User: How can a binder fit a site that mixes greasy leucines with polar side chains and many arginines? The target is a bacterial DUF309 domain-containing protein, and the minibinder has 67 residues.

Target: MARIDSMSEPERHTDRPLPPYRFLPGRGIHPTRDPAGHSYGLPPPAPATLSAADWRSNADFLYAVDLFNHRFWWEAHEVFEGLWHASGRRTPVGHCLQALIQCAAVHLQVELSHRRGAQSLLRRARRHAAAAGEATLGLDLAAVLADTAGFAADPQGPAAQLKLAG

Starting binder: MKYDLSEFDDAFEVESKSGELYTVYAKEEGDTVTVLLIDKKGNERIIKNLSSKDSESAIFFAVQEIL

Co-folded model of the target and the binder:
């Protein structure tokens, strides 16, 4: 009976079930390529277009936040990438999404013990966060980047959490 | 150096699965990205026909998978 229940699961923003396992690139069962993968045979995601004005009602965005906060970083990366395509890859919103995509990728590299790969991706995430300007999708991007950098510097410490404005 | 680096738009680093660090130069040409990989000994490798529609981290992972 562990006394760590005060560190309960991150708040959920959607009712969509989390996948049955977290995928780490190069380890385990690939979610879509392997017949045993958790998303094998599912239709490709077709997320709604995301804008700075409507992120609160975008179920795919909220699900990607849930995935990220529950350490499903590869799965979050894939959902954010779909949103990025749907929402304009080179727009301020697209830059915000790419910063989040790369923060997820940093967490994956850290868990895979690829410290220098993590630092390379973190530098690029910072560039995209700057290019996002005010299109931050209810997030404090500076805080997300700082927390991601903290996890990359100390993998035994807390992972980043995406905290949406109320 | 076999290739002229000034032909490439951007550079980043990729860590292979075994922990080897590669400098990666990318050139976007329409719908594709060409990647020049340079290991710490200066050996060069070209990867062509990566999709320019992929995010930078997706390209990072694709290169890392090959290495």
């Amino acid at each position: 009976m562990a006394r760590i229940d005060s560190m309960s699961e991150p708040e959920r923003h959607t009712d969509r079930p989390l996948p049955p396992y977290r995928f780490l690139p190069g380890r385990g069962i690939h979610p879509t390529r392997d017949p045993a993968g958790h998303s094998y045979g599912l239709p490709p995601p077709a997320p709604a277009t995301l804008s700075a004005a409507d992120w609160r009602s975008n179920a795919d965005f909220l699900y990607a936040v849930d995935l990220f906060n529950h350490r499903f970083w590869w799965e979050a990366h894939e959902v954010f990438e779909g949103l990025w395509h749907a929402s304009g890859r080179r727009t301020p919103v697209g830059h915000c999404l790419q910063a989040l995509i790369q923060c997820a990728a940093v967490h994956l590299q850290v868990e895979l013990s690829h410290r220098r790969g993590a630092q390379s991706l973190l530098r690029r995430a910072r560039r995209h966060a700057a290019a996002a300007g005010e299109a931050t999708l209810g997030l404090d991007l500076a805080a997300v980047l700082a927390d991601t950098a903290g996890f990359a510097a100390d993998p035994q410490g807390p992972a980043a959490q995406l905290k949406l404005a109320g | 150096m076999k290739y002229d680096l000034s032909e490439f738009d951007d550079a980043f680093e990729v860590e292979s699965k075994s922990g080897e660090l590669y400098t990666v130069y990318a050139k976007e040409e329409g719908d594709t990205v060409t990647v020049l990989l340079i290991d710490k000994k200066g050996n060069e490798r070209i990867i062509k026909n990566l999709s320019s529609k992929d995010s930078e981290s997706a390209i990072f992972f694709a290169v890392q998978e090959i290495l």

Advisor: It has to cover nonpolar surface without stranding polar groups. All structures and binding effects here are predictions, not measurements.

User: After Glu15Ser, Ser16Lys and Glu56Tyr, how well does the binder bind?

Advisor: Probably far less well, with no reliable pose. Originally, binder Glu15 hydrogen-bonds to the backbone of target Arg116 and Gly117, while Glu56 pairs with target Arg124. Losing either carboxylate could matter. The starting design remains the template, our best so far.

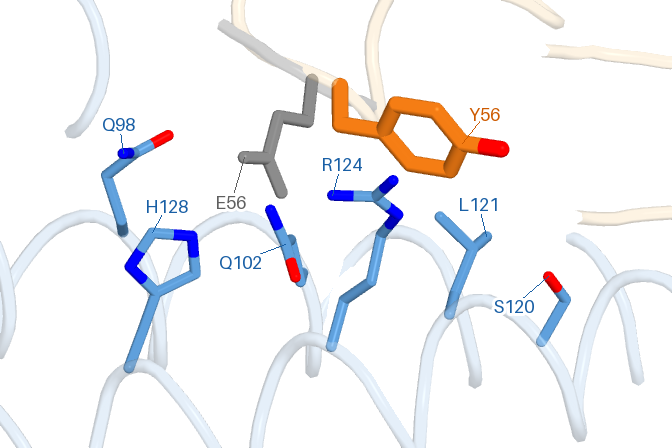
Glu56Tyr near target Gln102, Arg124 and His128, with the old side chain gray, the new orange and target residues blue. These views use one predicted model apiece and draw its polar contacts as dashes; the text goes by what most predictions agree on, which may be fewer bonds.

User: Is Phe12Val favourable or unfavourable?

Advisor: Strongly unfavourable in the prediction, which finds no dependable pose. Binder Phe12, on the first strand, rests against target Arg124; valine is probably too short to replace it.

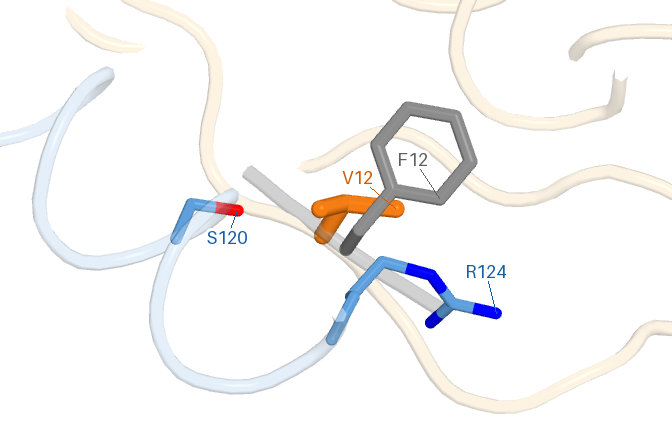
Phe12Val overlaid on the earlier pose, near target Ser120 and Arg124.

User: Do Glu15Val, Ser55Thr and Glu56Met make a better binder than the template?

Advisor: No, a much poorer one is predicted, with uncertain placement. Both carboxylates disappear again, and the binder's loop Ser55, which hydrogen-bonds to target Glu81 beside Trp84, gains bulk. These effects cannot be separated.

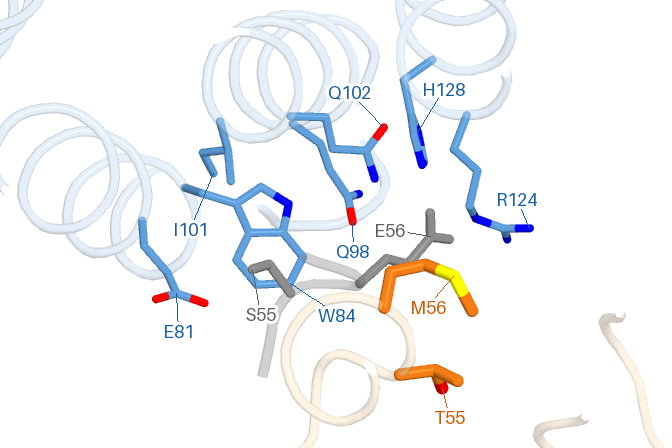
Ser55Thr and Glu56Met overlaid on the earlier pose, near target Glu81, Trp84 and Arg124.

User: Is complex formation favoured by Phe12Val with Phe61Leu?

Advisor: It is predicted to be heavily disfavoured, with no settled pose. The binder's helical Phe61 lies against target Pro25, Ala105 and Leu108. Since Phe12Val is damaging alone, leucine's effect remains unknown.

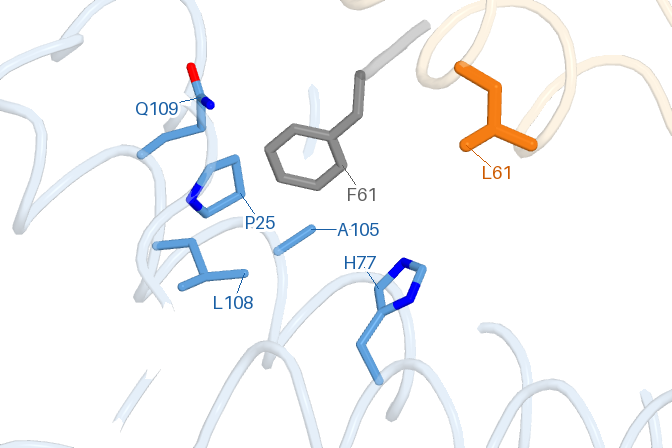
Phe61Leu overlaid on the earlier pose, near target Pro25, Ala105 and Leu108.

User: Are Asp54Ile and Glu56Ala likely to make it stickier?

Advisor: No, likely far less sticky, and no convincing pose emerges. Removing binder Asp54 should ease repulsion from target Glu81, but losing Glu56's bonds to target Gln102, Arg124 and His128 may outweigh that.

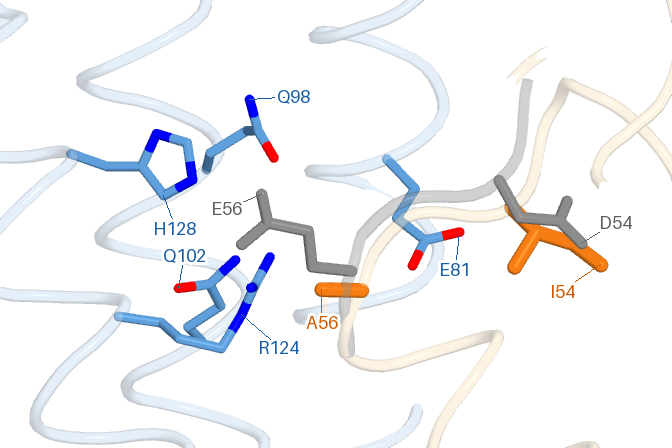
Glu56Ala and Asp54Ile near target Glu81, Gln102 and Arg124.

User: Would Ala58Ser disrupt binding?

Advisor: No, it enhances predicted binding. Alanine on the binder's helix only grazes target His77 and Glu81. Serine adds a hydrogen bond to Glu81 with little extra bulk, plausibly explaining the gain. Ser58 joins the template.

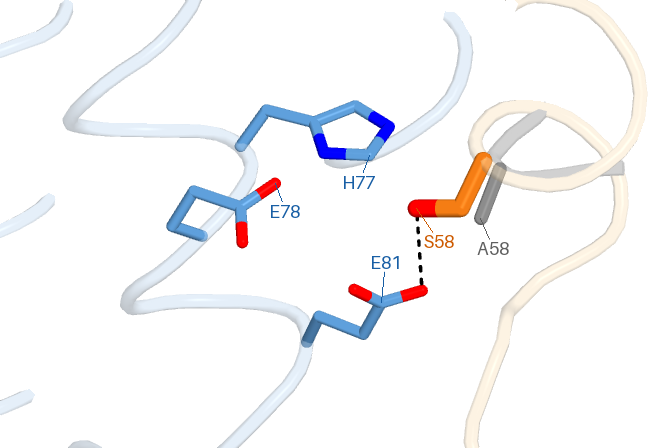
Ala58Ser near target His77 and Glu81.

User: How does it bind after Ser16Met and Ser58Asp?

Advisor: Probably much less well, without a trustworthy pose. Aspartate replaces the new hydroxyl with a negative charge that could repel target Glu81. Binder Met16, replacing a serine that skims target His114, may contribute too.

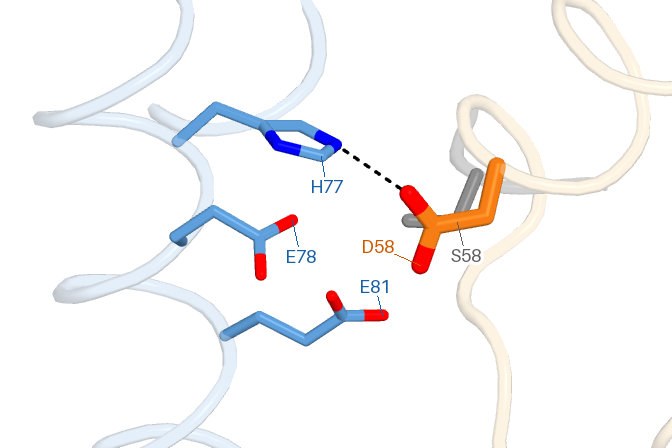
Ser58Asp near target His77, Glu78 and Glu81.

User: Are Asp54Met and Phe60Ile favourable?

Advisor: Favourable, as modelled. Binder Met54 removes a like charge beside target Glu81. Ile60 keeps the old ring's contact with target Leu121 but gives up Gln109 and Gly117. Charge relief may help, though neither substitution is isolated. Both enter the template.

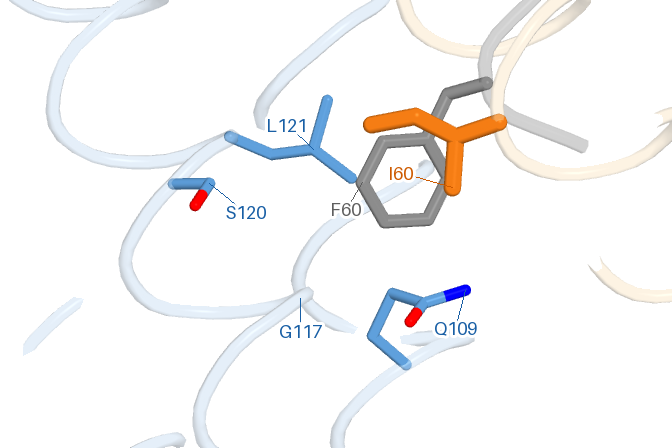
Phe60Ile near target Gln109, Gly117 and Leu121.

User: Does the version with Lys17Asn and Ser57Ala beat the template?

Advisor: No, it is a poorer predicted binder. The binder's loop Asn17 gains a hydrogen bond to target His114, but Ala57 loses serine's bonds to target His77 and Gln102, probably the greater cost.

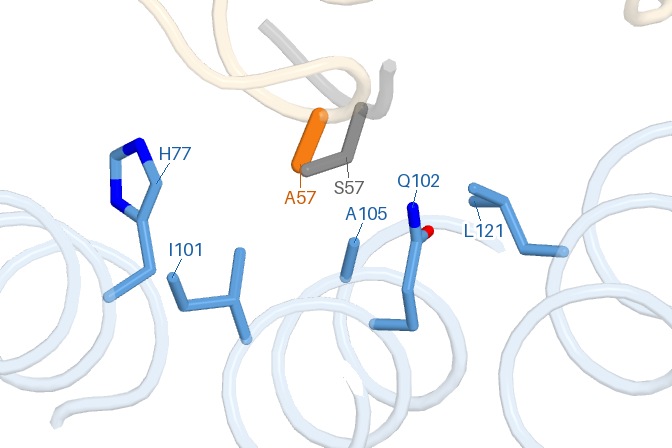
Ser57Ala near target His77, Gln102 and Leu121.

User: Do Lys17Asn and Val35Leu favour complex formation?

Advisor: They strongly disfavour it in the prediction. Binder Asn17 only brushes target His114, and position 35, on the third strand, makes no lasting target contact. Bonds to target Ser120 and Arg127 disappear elsewhere, suggesting an indirect effect.

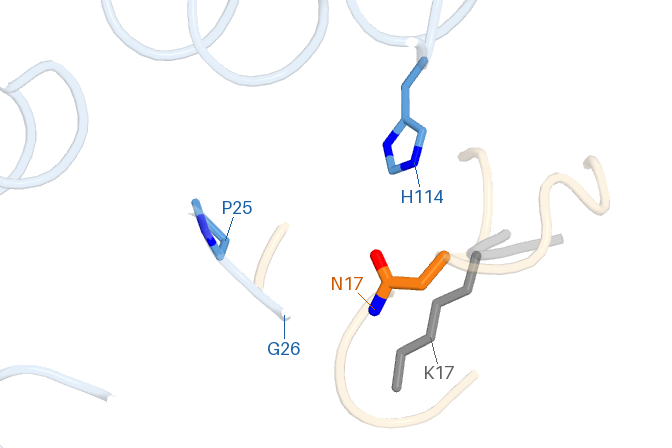
Lys17Asn near target Pro25, Gly26 and His114.

User: Would Glu56Phe and Ser57Ile make it stickier?

Advisor: No, likely much less sticky. Binder Phe56 lies against target Arg124, and Ile57 against target His77 and Ile101, but their predecessors' polar bonds vanish and the pose shifts. Greasy contact seems a poor replacement here.

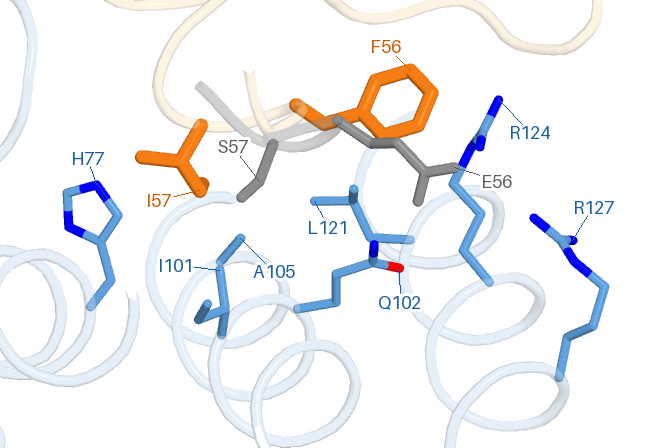
Ser57Ile and Glu56Phe near target His77, Ile101 and Arg124.

User: Would Glu56Trp alone disrupt binding?

Advisor: Yes, severely, by prediction. Tryptophan still touches target Arg124 but loses the salt bridge to it and the hydrogen bond to target His128. This round isolates position 56, suggesting that its carboxylate matters.

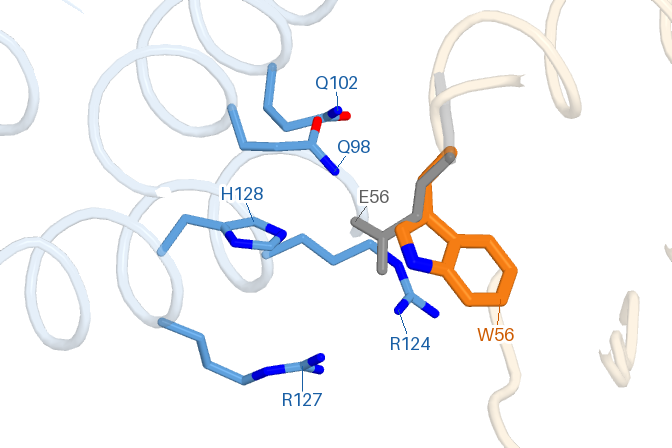
Glu56Trp near target Arg124 and His128.

User: How well does it bind with Lys17Asn, Ser57Ala and Ile66Phe?

Advisor: Probably less well than the template. Binder Ala57 again forfeits the bonds to target His77 and Gln102. Neither residue at binder position 66 engages the target, and phenylalanine brings no evident rescue.

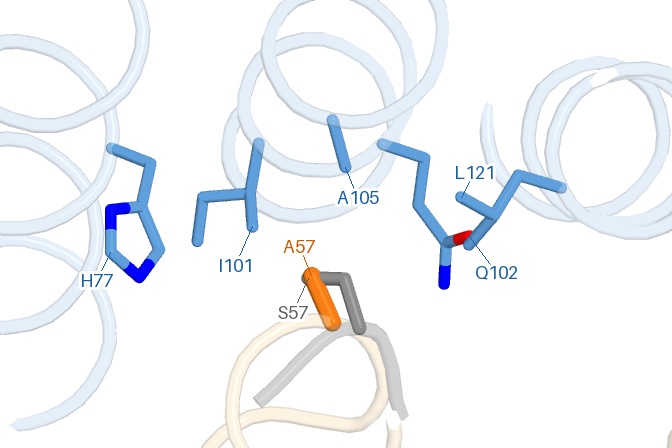
Ser57Ala near target Ile101, Gln102 and Ala105.

User: Is combining Lys17Asn, Val35Leu and Ser57Ala favourable?

Advisor: It is computed to be very unfavourable. Adding binder Leu35 deepens the loss seen with the other two substitutions, despite making no steady target contact. It might crowd the binder's own fold.

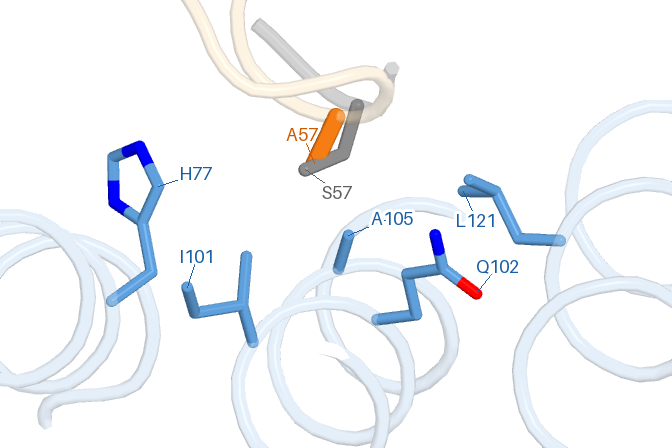
Ser57Ala near target Ile101, Ala105 and Leu121.

User: Do Ala11Trp and Ser57Gln give a better binder?

Advisor: No, a far poorer one is expected, with no clear pose. Binder Ala11 bonds through its backbone to target Arg124, while Ser57 fits against target His77, Gln102 and Leu121. Either larger replacement might obstruct that close approach.

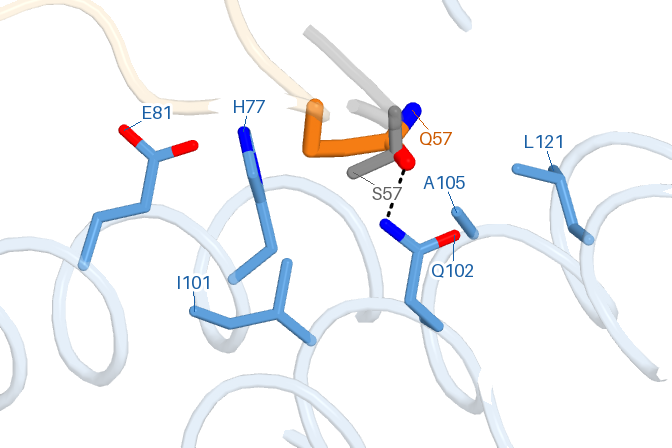
Ser57Gln near target His77, Gln102 and Leu121.

User: Is complex formation favoured by Lys40Glu, Lys53Ser and Ser57Ala?

Advisor: Strongly disfavoured, according to the prediction. Binder Glu40 scarcely reaches target Arg116, and Ser53 preserves lysine's contacts with target His85. Losing Ser57's bonds probably hurts, but may not explain the whole drop.

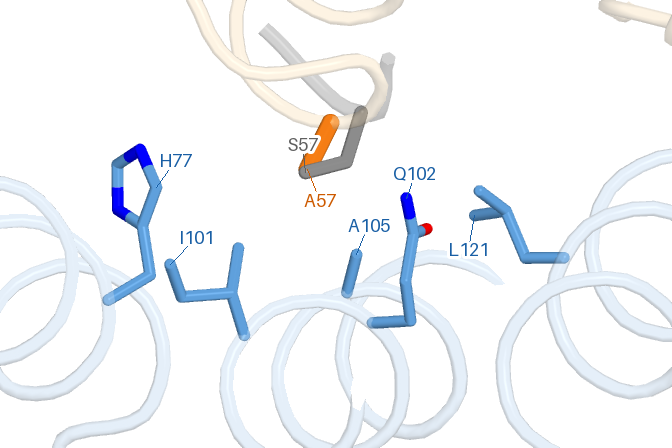
Ser57Ala near target His77, Ile101 and Gln102.

User: Is Ser52Asp likely to make it stickier?

Advisor: No, likely far less sticky. This binder loop position gains a backbone hydrogen bond to target Arg89, yet binder Ser57 loses its bonds to target Gln102. The local gain may disturb the neighbouring helix.

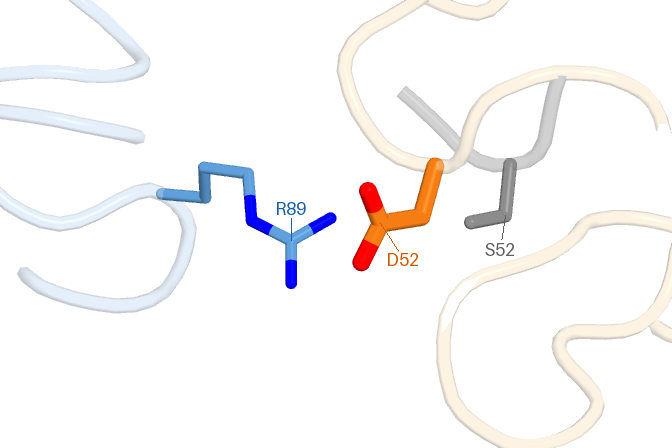
Ser52Asp near target Arg89.

User: Would Lys17Asn, Val35Leu and Leu37Ala disrupt binding?

Advisor: No, predicted binding improves, and all three join the template. The first two fare badly as a pair, so Leu37Ala makes the difference in this combination. Binder positions 35 and 37 have no steady target contact, and Asn17 merely grazes target Gly26 and His114, so contacts offer little explanation. Perhaps alanine makes room for Leu35 on the same strand.

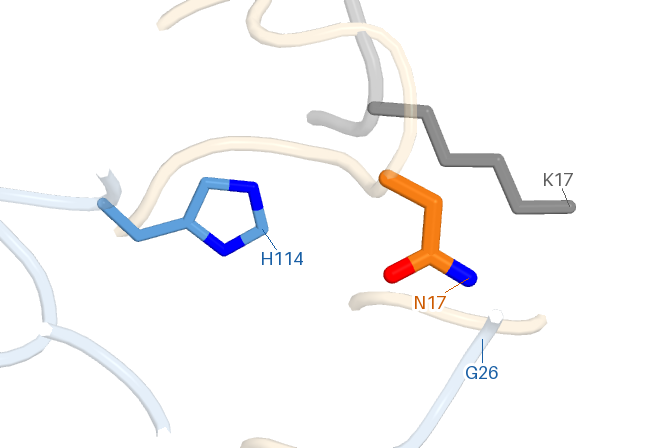
Lys17Asn near target Gly26 and His114.

User: Which design is best overall?

Advisor: The one carrying Lys17Asn, Val35Leu, Leu37Ala, Asp54Met, Ala58Ser and Phe60Ile. It is predicted to bind far better than the start, with a confidently modelled interface.

Final binder: MKYDLSEFDDAFEVESNSGELYTVYAKEEGDTVTLLAIDKKGNERIIKNLSSKMSESSIIFAVQEIL

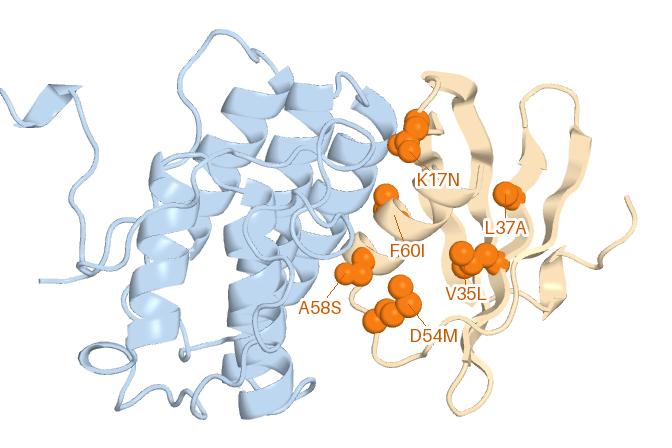
The final complex, with the target pale blue, the binder pale orange and substituted side chains as orange spheres.

User: What does this target want from a binder?

Advisor: The predictions favour a polar cluster where the binder's helix begins: a carboxylate at 56 for target Arg124 and His128, serine at 57 for target His77 and Gln102, and small hydroxyls at 55 and 58 for target Glu81.

Nonpolar contacts flank it, with binder Phe12 on target Arg124, Ile60 on target Leu121, and Phe61 on target Pro25, Ala105 and Leu108. The binder's acidic Asp10, Glu13 and Glu15 engage the target's arginine-rich stretch, although none is tested alone.

The predictions argue against shrinking Phe12 to valine, hydrophobic residues at 56, replacing Ser57 and aspartate at 52. More tentatively, they discourage acids at 54 or 58, near target Glu81. Away from the interface, they favour Leu35 only alongside Ala37.